Interviewer: The target is the large ribosomal subunit protein bL33m from Endopterygota: MFLTNILLKKAKSKHVMVLMESVVSGHKFNAIRERLADKLEILRFDPYIQDESLYKERKKIRSLKSSK

The starting design is an 81-residue minibinder: MDIKIVIEAVSIYRKIKKKTGDQLLAIEKAFNYLKKNGYDYEFEGEEIIIKSKEALEVALVATHMMNDVSDEEFERLKRAQ

Structure prediction before any mutation:
């Protein structure tokens, strides 16, 4: 792939909000990553189990009609 | 950064999350408030895009308050304003 399309993509977006969800308990928290980065996987204290659990990104933040 | 605006946005988030259980809607409404108050966010499809360093700093502070501050501590922060 030529760099031109990648550079235009990077210029349009830098960071996004993502929703993280525990694979153990379903506990959720909000995180931020670079838009083009790999999906996050984080070990974080999970208050539902009172221990660390693995969190993975939930698919997307739902947007309502005014932002379509 | 105007911390009063950030606290109000987090208050909106907590109210909607408590009422609806919909964390995604709560985030959208909170960040729409921040955008209306001058922070550079773009709502593109189902994504909230952070477009400036100041907007990133605000988002980091807001998400900390959303994720890690209890309801009781947050209410104390609101009253201190």
């Amino acid at each position: 792939m030529f760099l031109t399309n990648i550079l235009l993509k990077k210029a349009k977006s830098k960071h996004v909000m993502v929703l993280m969800e525990s694979v153990v308990s379903g506990h959720k928290f909000n995180a931020i990553r670079e838009r083009l980065a790999d999906k996050l996987e984080i070990l974080r204290f999970d208050p539902y189990i009172q221990d660390e659990s693995l969190y993975k990104e939930r698919k997307k933040i739902r947007s309502l009609k005014s932002s379509k | 950064m105007d911390i009063k605006i950030v606290i109000e946005a987090v208050s909106i988030y907590r109210k909607i999350k408590k009422k609806t259980g919909d964390q995604l809607l709560a985030i959208e409404k909170a960040f729409n408030y921040l955008k209306k108050n001058g922070y550079d966010y773009e709502f593109e499809g189902e994504e909230i895009i952070i477009k400036s360093k100041e907007a990133l700093e605000v988002a980091l502070v807001a998400t900390h308050m959303m994720n890690d501050v209890s309801d009781e501590e947050f209410e104390r922060l609101k009253r201190a304003q």

Where do they meet?

Designer: The structures and binding outcomes here all come from computer prediction, with nothing measured. The binder's strand 2 pairs with a target strand, I48 and I50 making backbone hydrogen bonds to target M17 and H15. Binder helices 2 and 3 cover target M17, L19 and I32, while binder Y13, Q23 and N67 hydrogen-bond to target N30.

Interviewer: How would L24E/K51P change the interaction with the target?

Designer: It is predicted to strengthen it. In helix 2, L24 lies against target L19 and R62, whereas glutamate forms a salt bridge with target K59. The loop proline only grazes target S13 and K14. An acid plausibly suits this basic target, though neither change is isolated. This becomes the working design.

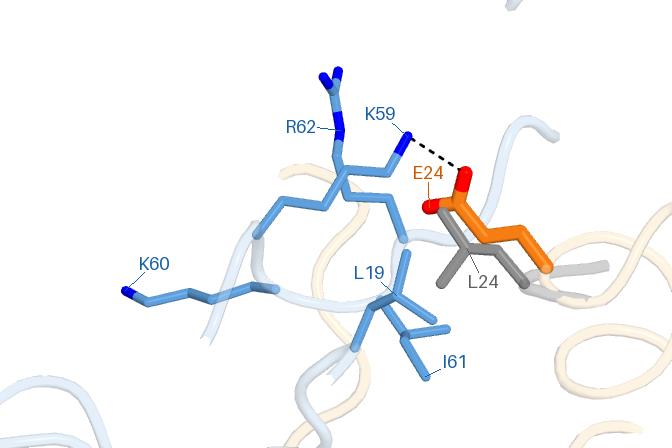
L24E near target L19, K59 and R62, with the old side chain gray, the new one orange and target residues blue. Dashes in these pictures mark polar contacts in a single prediction; the discussion ignores those that don't recur across predictions.

Interviewer: Tell me whether E42D/I48V/L56Y/A59N gains or loses affinity.

Designer: It loses predicted affinity, so the working design stays. In strand 1, the shorter D42 gives up the salt bridge to target K14, and V48 loses isoleucine's light contact with the target strand. Although N59 reaches target M17, the binder moves, and its Y13 and Q23 lose their hydrogen bonds to target N30.

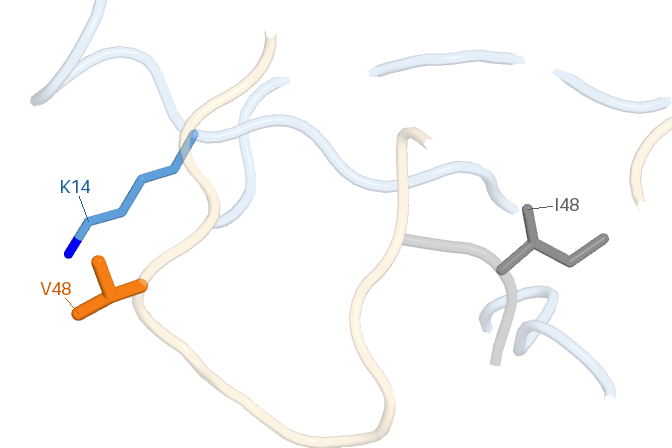
I48V with target K14, the old binder laid onto the new pose.

Interviewer: Does E28N/E46Y/E47Y/A59W give better affinity than the working design has?

Designer: No, poorer affinity is expected, and the changes are dropped. Binder E46 and E47 form salt bridges with target R62 and K60. The tyrosines still touch basic residues but offer no opposite charge, which may be the cost. In helix 3, W59 meets target M17 and I32, and the binder sits differently.

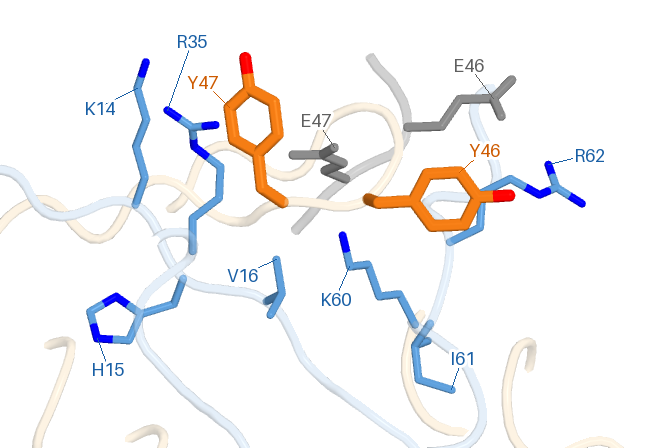
E46Y/E47Y near target K14, R35, K60 and R62, the old binder laid onto the new pose.

Interviewer: What would I27L/E46D/H64Y do to the interaction?

Designer: It would strengthen it, by prediction, and all three changes enter the working design. In helix 2, L27 keeps contact with target M17 and N30 but leaves I61. The loop's D46 retains the salt bridge to target R62 and lies against K60, so a shorter acid seems to suffice. Binder position 64 stays off the target. Which change helps is unclear.

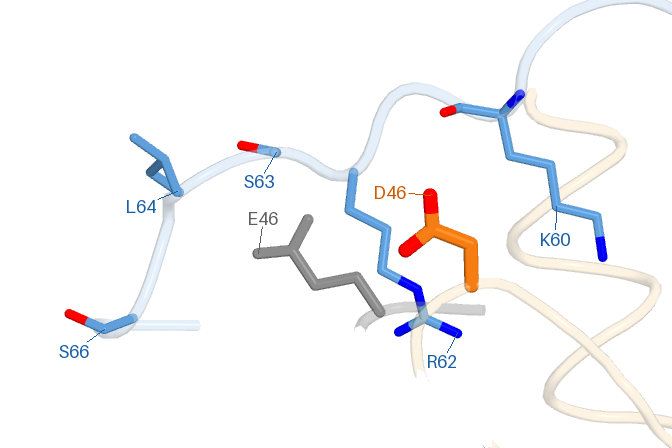
E46D beside target K60, R62 and S63.

Interviewer: Does D46L/I50L gain or lose affinity?

Designer: It loses a great deal of predicted affinity and is set aside. Leucine at 46 cannot keep the salt bridge to target R62. Binder L50 retains its backbone bond to target H15 but no longer touches M17, and binder Y13 and Q23 let go of target N30. Both lost charge and altered branching could matter.

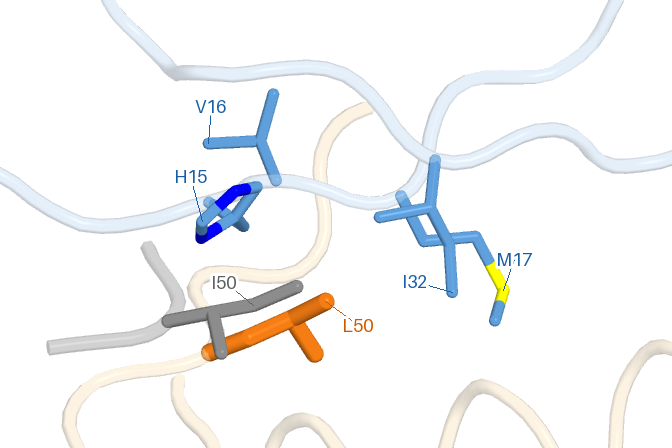
I50L among target H15, V16, M17 and I32.

Interviewer: Is affinity better with E47D/K53T?

Designer: No, it is computed to be about equal, and the working design stands. Either acid at strand position 47 only skims the target, and position 53 in helix 3 makes no lasting contact, so there is probably little to gain or lose.

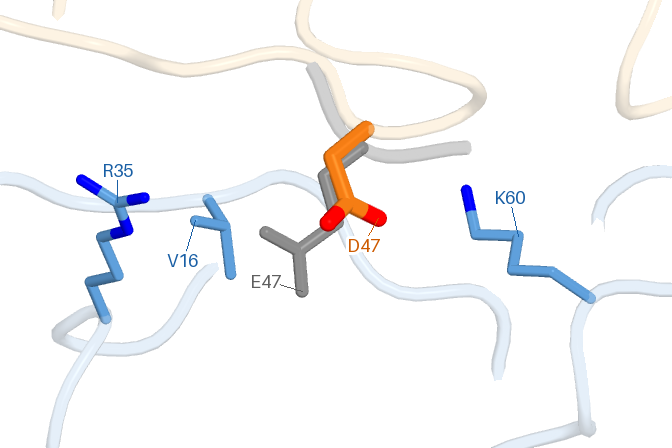
E47D near target V16, R35 and K60.

Interviewer: How would L27M/E47L/I48N/P51S affect binding?

Designer: It is predicted to weaken it severely, so it isn't kept. No reliable arrangement of the complex emerges, leaving only the old contacts to go on. Binder L27 and I48 both cover target M17, and a polar asparagine may suit that greasy patch poorly, but any of the four changes could contribute.

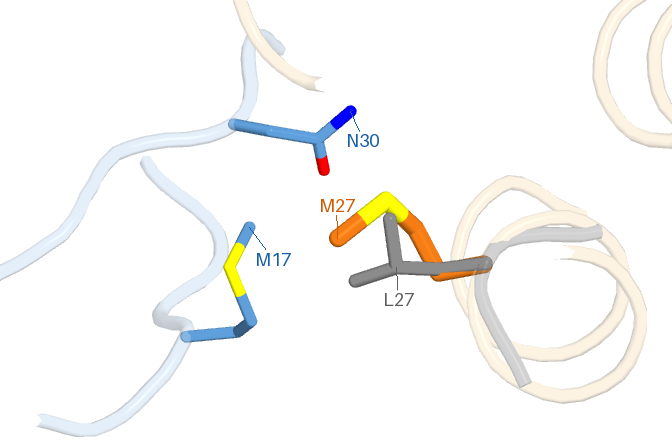
L27M near target M17 and N30, the variant laid onto the earlier design's pose.

Interviewer: Tell me whether Q23H/L60Y gains or loses affinity.

Designer: It gains predicted affinity and becomes the working design. In helix 2, H23 stays against target L19 and K28 but lacks glutamine's hydrogen bond to N30. In helix 3, Y60 touches target I32 more lightly than leucine does, while binder T63 trades target N30 for M17. These contacts don't readily explain the gain.

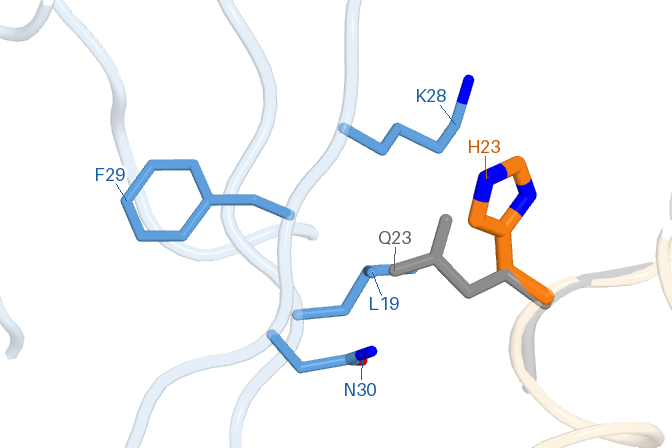
Q23H beside target L19, K28 and N30.

Interviewer: Does E24D/D46E/P51M/V69L improve on the working design's affinity?

Designer: No, modelled affinity is poorer, and nothing carries forward. Both acids keep their charge but alter their reach: D24 remains marginal, and E46 bonds through its backbone to target K60, while aspartate's bond to the target R62 backbone goes. M51 settles against target K14 as binder E42 loses its salt bridge there, possibly a poor exchange. L69 stays clear of the target.

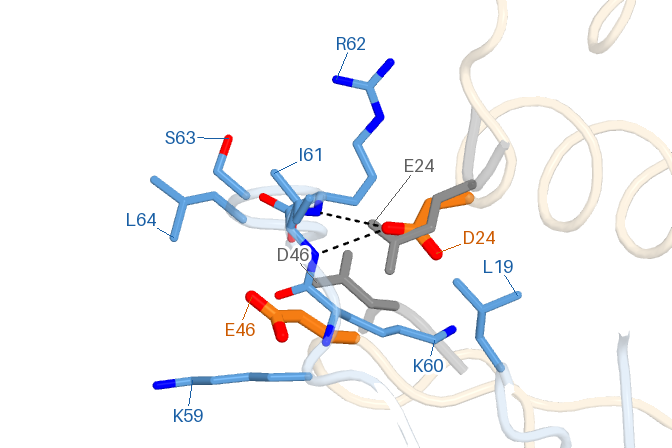
E24D/D46E near target L19, K60, I61 and R62.

Interviewer: How would K29R/K36L/V58A change the interaction?

Designer: It would weaken it greatly in the prediction, so the working design stays. None of these positions in binder helices 2 and 3 holds the target before or after. Yet the binder repositions, and its E42 and E44 lose salt bridges to target K14 and R35. An indirect effect through the binder's fold is possible.

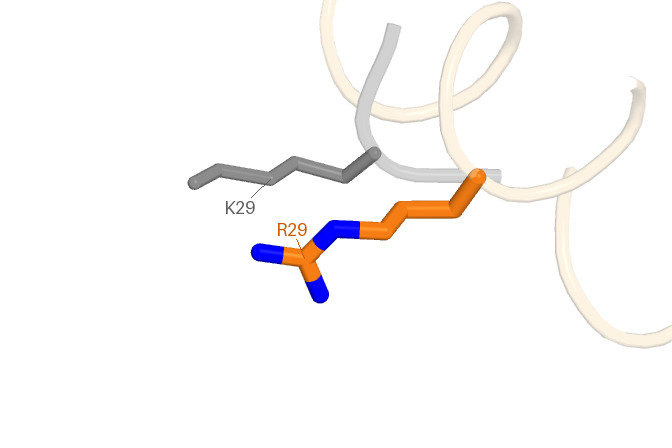
K29R, with no target residue close enough to draw.

Interviewer: Is affinity gained or lost with K18R/T63V?

Designer: Much predicted affinity is lost, and the pair is dropped. Position 18 in helix 1 is off the interface. In helix 3, valine swaps threonine's hydroxyl for a methyl, keeping target M17 but losing I32. The binder also shifts, and its E44 parts from target R35. The hydroxyl may matter, though this design doesn't isolate it.

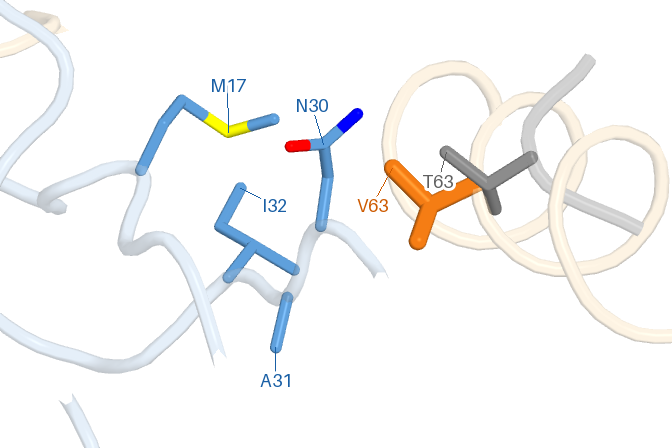
T63V near target M17, N30 and I32.

Interviewer: Does H23R/E24Q/I49T/Y60P give better affinity?

Designer: No, far poorer affinity is expected, and the design is discarded. The binder cannot be placed with any certainty. Proline lacks the backbone NH a helix needs, so it may disrupt helix 3 beside target I32. The design also replaces H23, which meets target L19 and K28, and I49, which meets target K14.

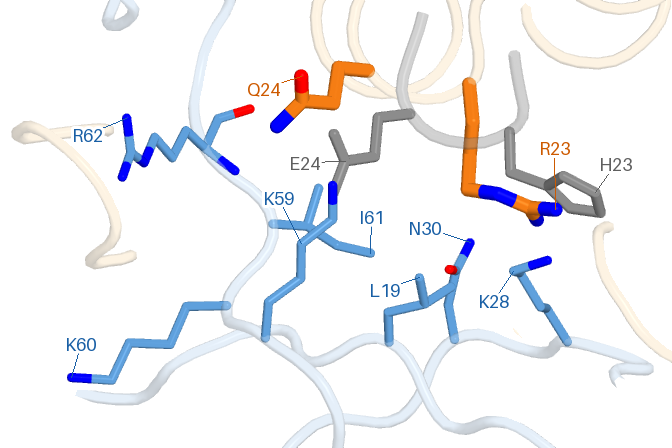
H23R/E24Q near target L19, K28, K59 and K60.

Interviewer: What would K4R/V69M do to binding?

Designer: It is predicted to weaken it sharply, leaving the working design in place. Neither position 4 in helix 1 nor loop position 69 engages the target. Binder I48 picks up target I61, and binder E44 loses its salt bridge to target R35, which hardly accounts for so large a drop.

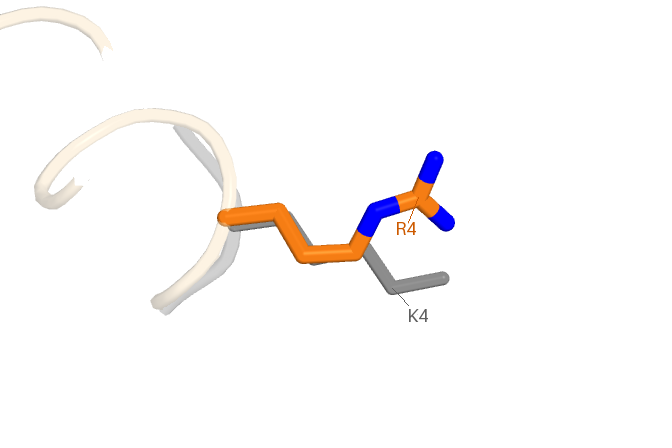
K4R, with no target residue near enough to show.

Interviewer: Tell me whether F31I/L56P/A59R gains or loses affinity.

Designer: It loses heavily in predicted affinity and isn't kept. There is no dependable model of this complex. In the working design, F31 covers target M17, L56 rests against target H15, and small A59 sits near target M17 and I32. Proline may distort helix 3, and arginine may crowd that nonpolar patch.

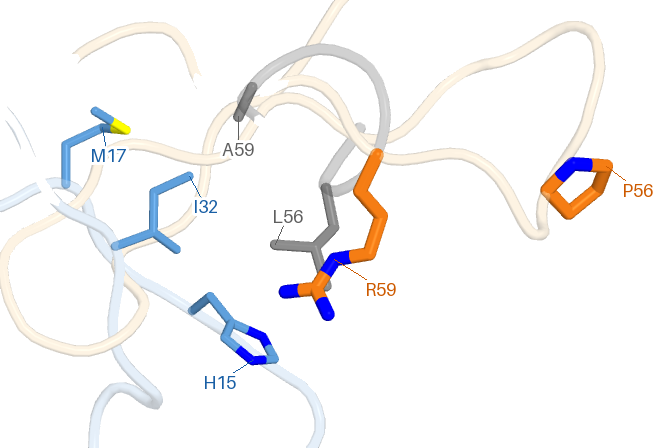
L56P/A59R near target H15, M17 and I32, the variant laid onto the earlier design's pose.

Interviewer: Would E47W/T63K bind better than the working design?

Designer: No, computed affinity is poorer, so both changes are left behind. W47 reaches target V16, V18 and K60, while K63 leaves target M17 to lie along N30, A31 and I32. Despite the new contacts, removing an acid and adding a base may be unfavorable against such a positive target.

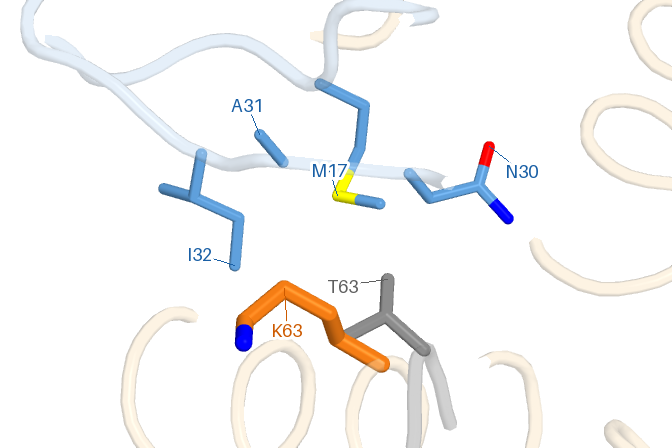
T63K beside target M17, N30, A31 and I32.

Interviewer: How would I50T/M66Q change the interaction?

Designer: It is expected to weaken it drastically, and the working design holds. No trustworthy binding geometry appears. Binder I50 nestles among target H15, V16, M17 and I32, whereas M66 in helix 3 just brushes target N30. That makes the smaller, polar threonine the likelier cause, though it isn't tested alone.

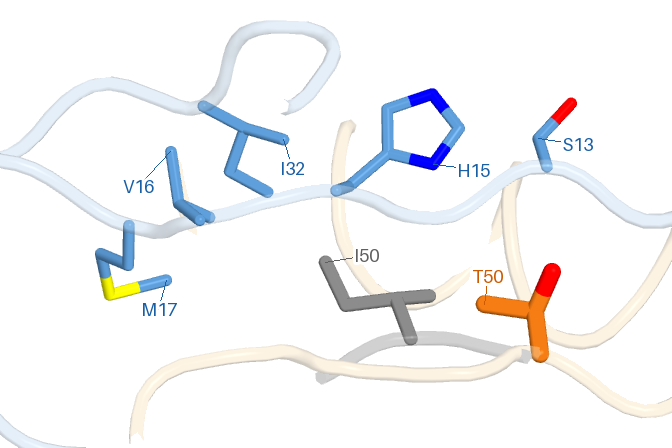
I50T among target H15, V16, M17 and I32.

Interviewer: Does K4R/Y13W/K18R/Y41F gain or lose affinity?

Designer: It gains predicted affinity, and all four changes carry forward. In helix 1, W13 gives up tyrosine's hydrogen bond to target N30 and only grazes it, and the other three make no lasting target contact. Binder E24 regains target L19, and binder T63 moves from target M17 to N30. The contacts leave the gain unexplained. K4R and K18R also appear in designs that fare far worse, so a group's outcome needn't apply to each member.

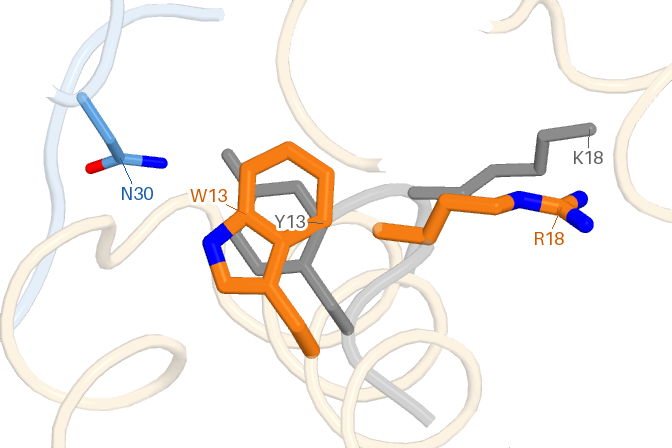
Y13W/K18R with target N30.

Interviewer: Does H23S/E24Y/T63E give better affinity than the working design has?

Designer: No, predicted affinity is far poorer, and the changes are dropped. The small S23 keeps target L19 but loses K28 and K68, and Y24 forfeits a salt bridge to target R58. E63 hydrogen-bonds to the target I32 backbone, apparently too little compensation, especially as binder I48 also loses its side-chain contact with target M17.

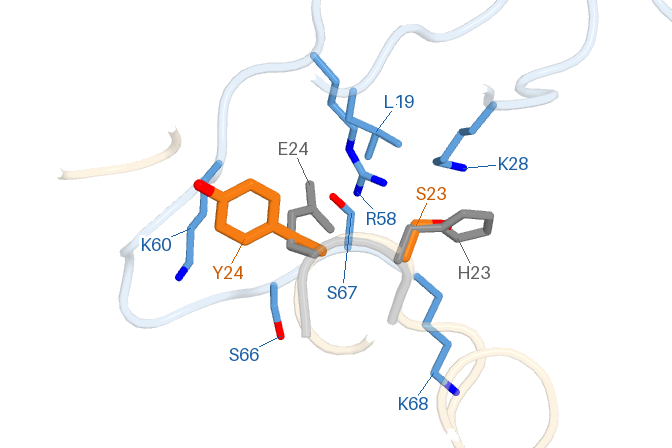
H23S/E24Y near target L19, K28, R58 and K68.

Interviewer: Which design is best overall?

Designer: The one carrying K4R/Y13W/K18R/Q23H/L24E/I27L/Y41F/E46D/K51P/L60Y/H64Y. It is predicted to bind far better than the start, with a confidently modelled interface. Its sequence is: MDIRIVIEAVSIWRKIKRKTGDHELALEKAFNYLKKNGYDFEFEGDEIIIPSKEALEVAYVATYMMNDVSDEEFERLKRAQ

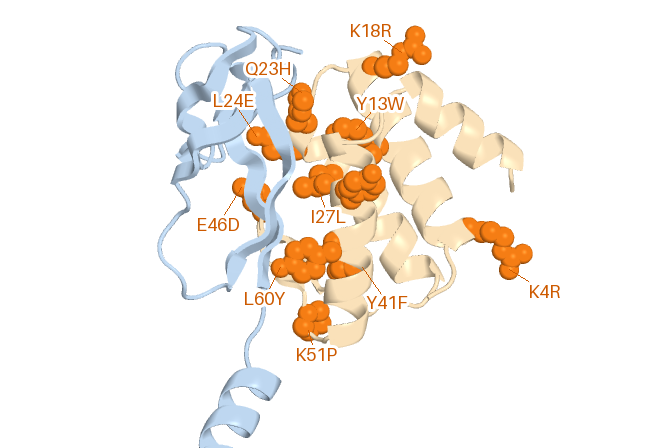
The whole final complex, with the target pale blue, the binder pale orange and side chains that differ from the start as orange spheres.

Interviewer: What does this target want from a binder?

Designer: The predictions favor a paired strand with a hydrophobic center. Binder I48 and I50 bond to the backbone of target M17 and H15 and, with binder L27 and F31, enclose the M17 side chain. Helix 3 sets L56 against target H15 and Y60 against target I32, with the polar T63 and N67 at target N30. In helix 2, the H23 ring lies against target L19 and K28.

Around that center they favor acids: binder E24 pairs with target R58, E42 with target K14, E44 and E47 with target R35, and D68 with target R44, while the short D46 sits against target K60.

They disfavor smaller or polar side chains at binder positions 48 and 50, proline in helix 3, larger residues at 59, replacing T63, and trading those acids for hydrophobic or aromatic residues. Each of these lessons is an inference from changes made in groups, and even changes away from the interface can cost much predicted affinity.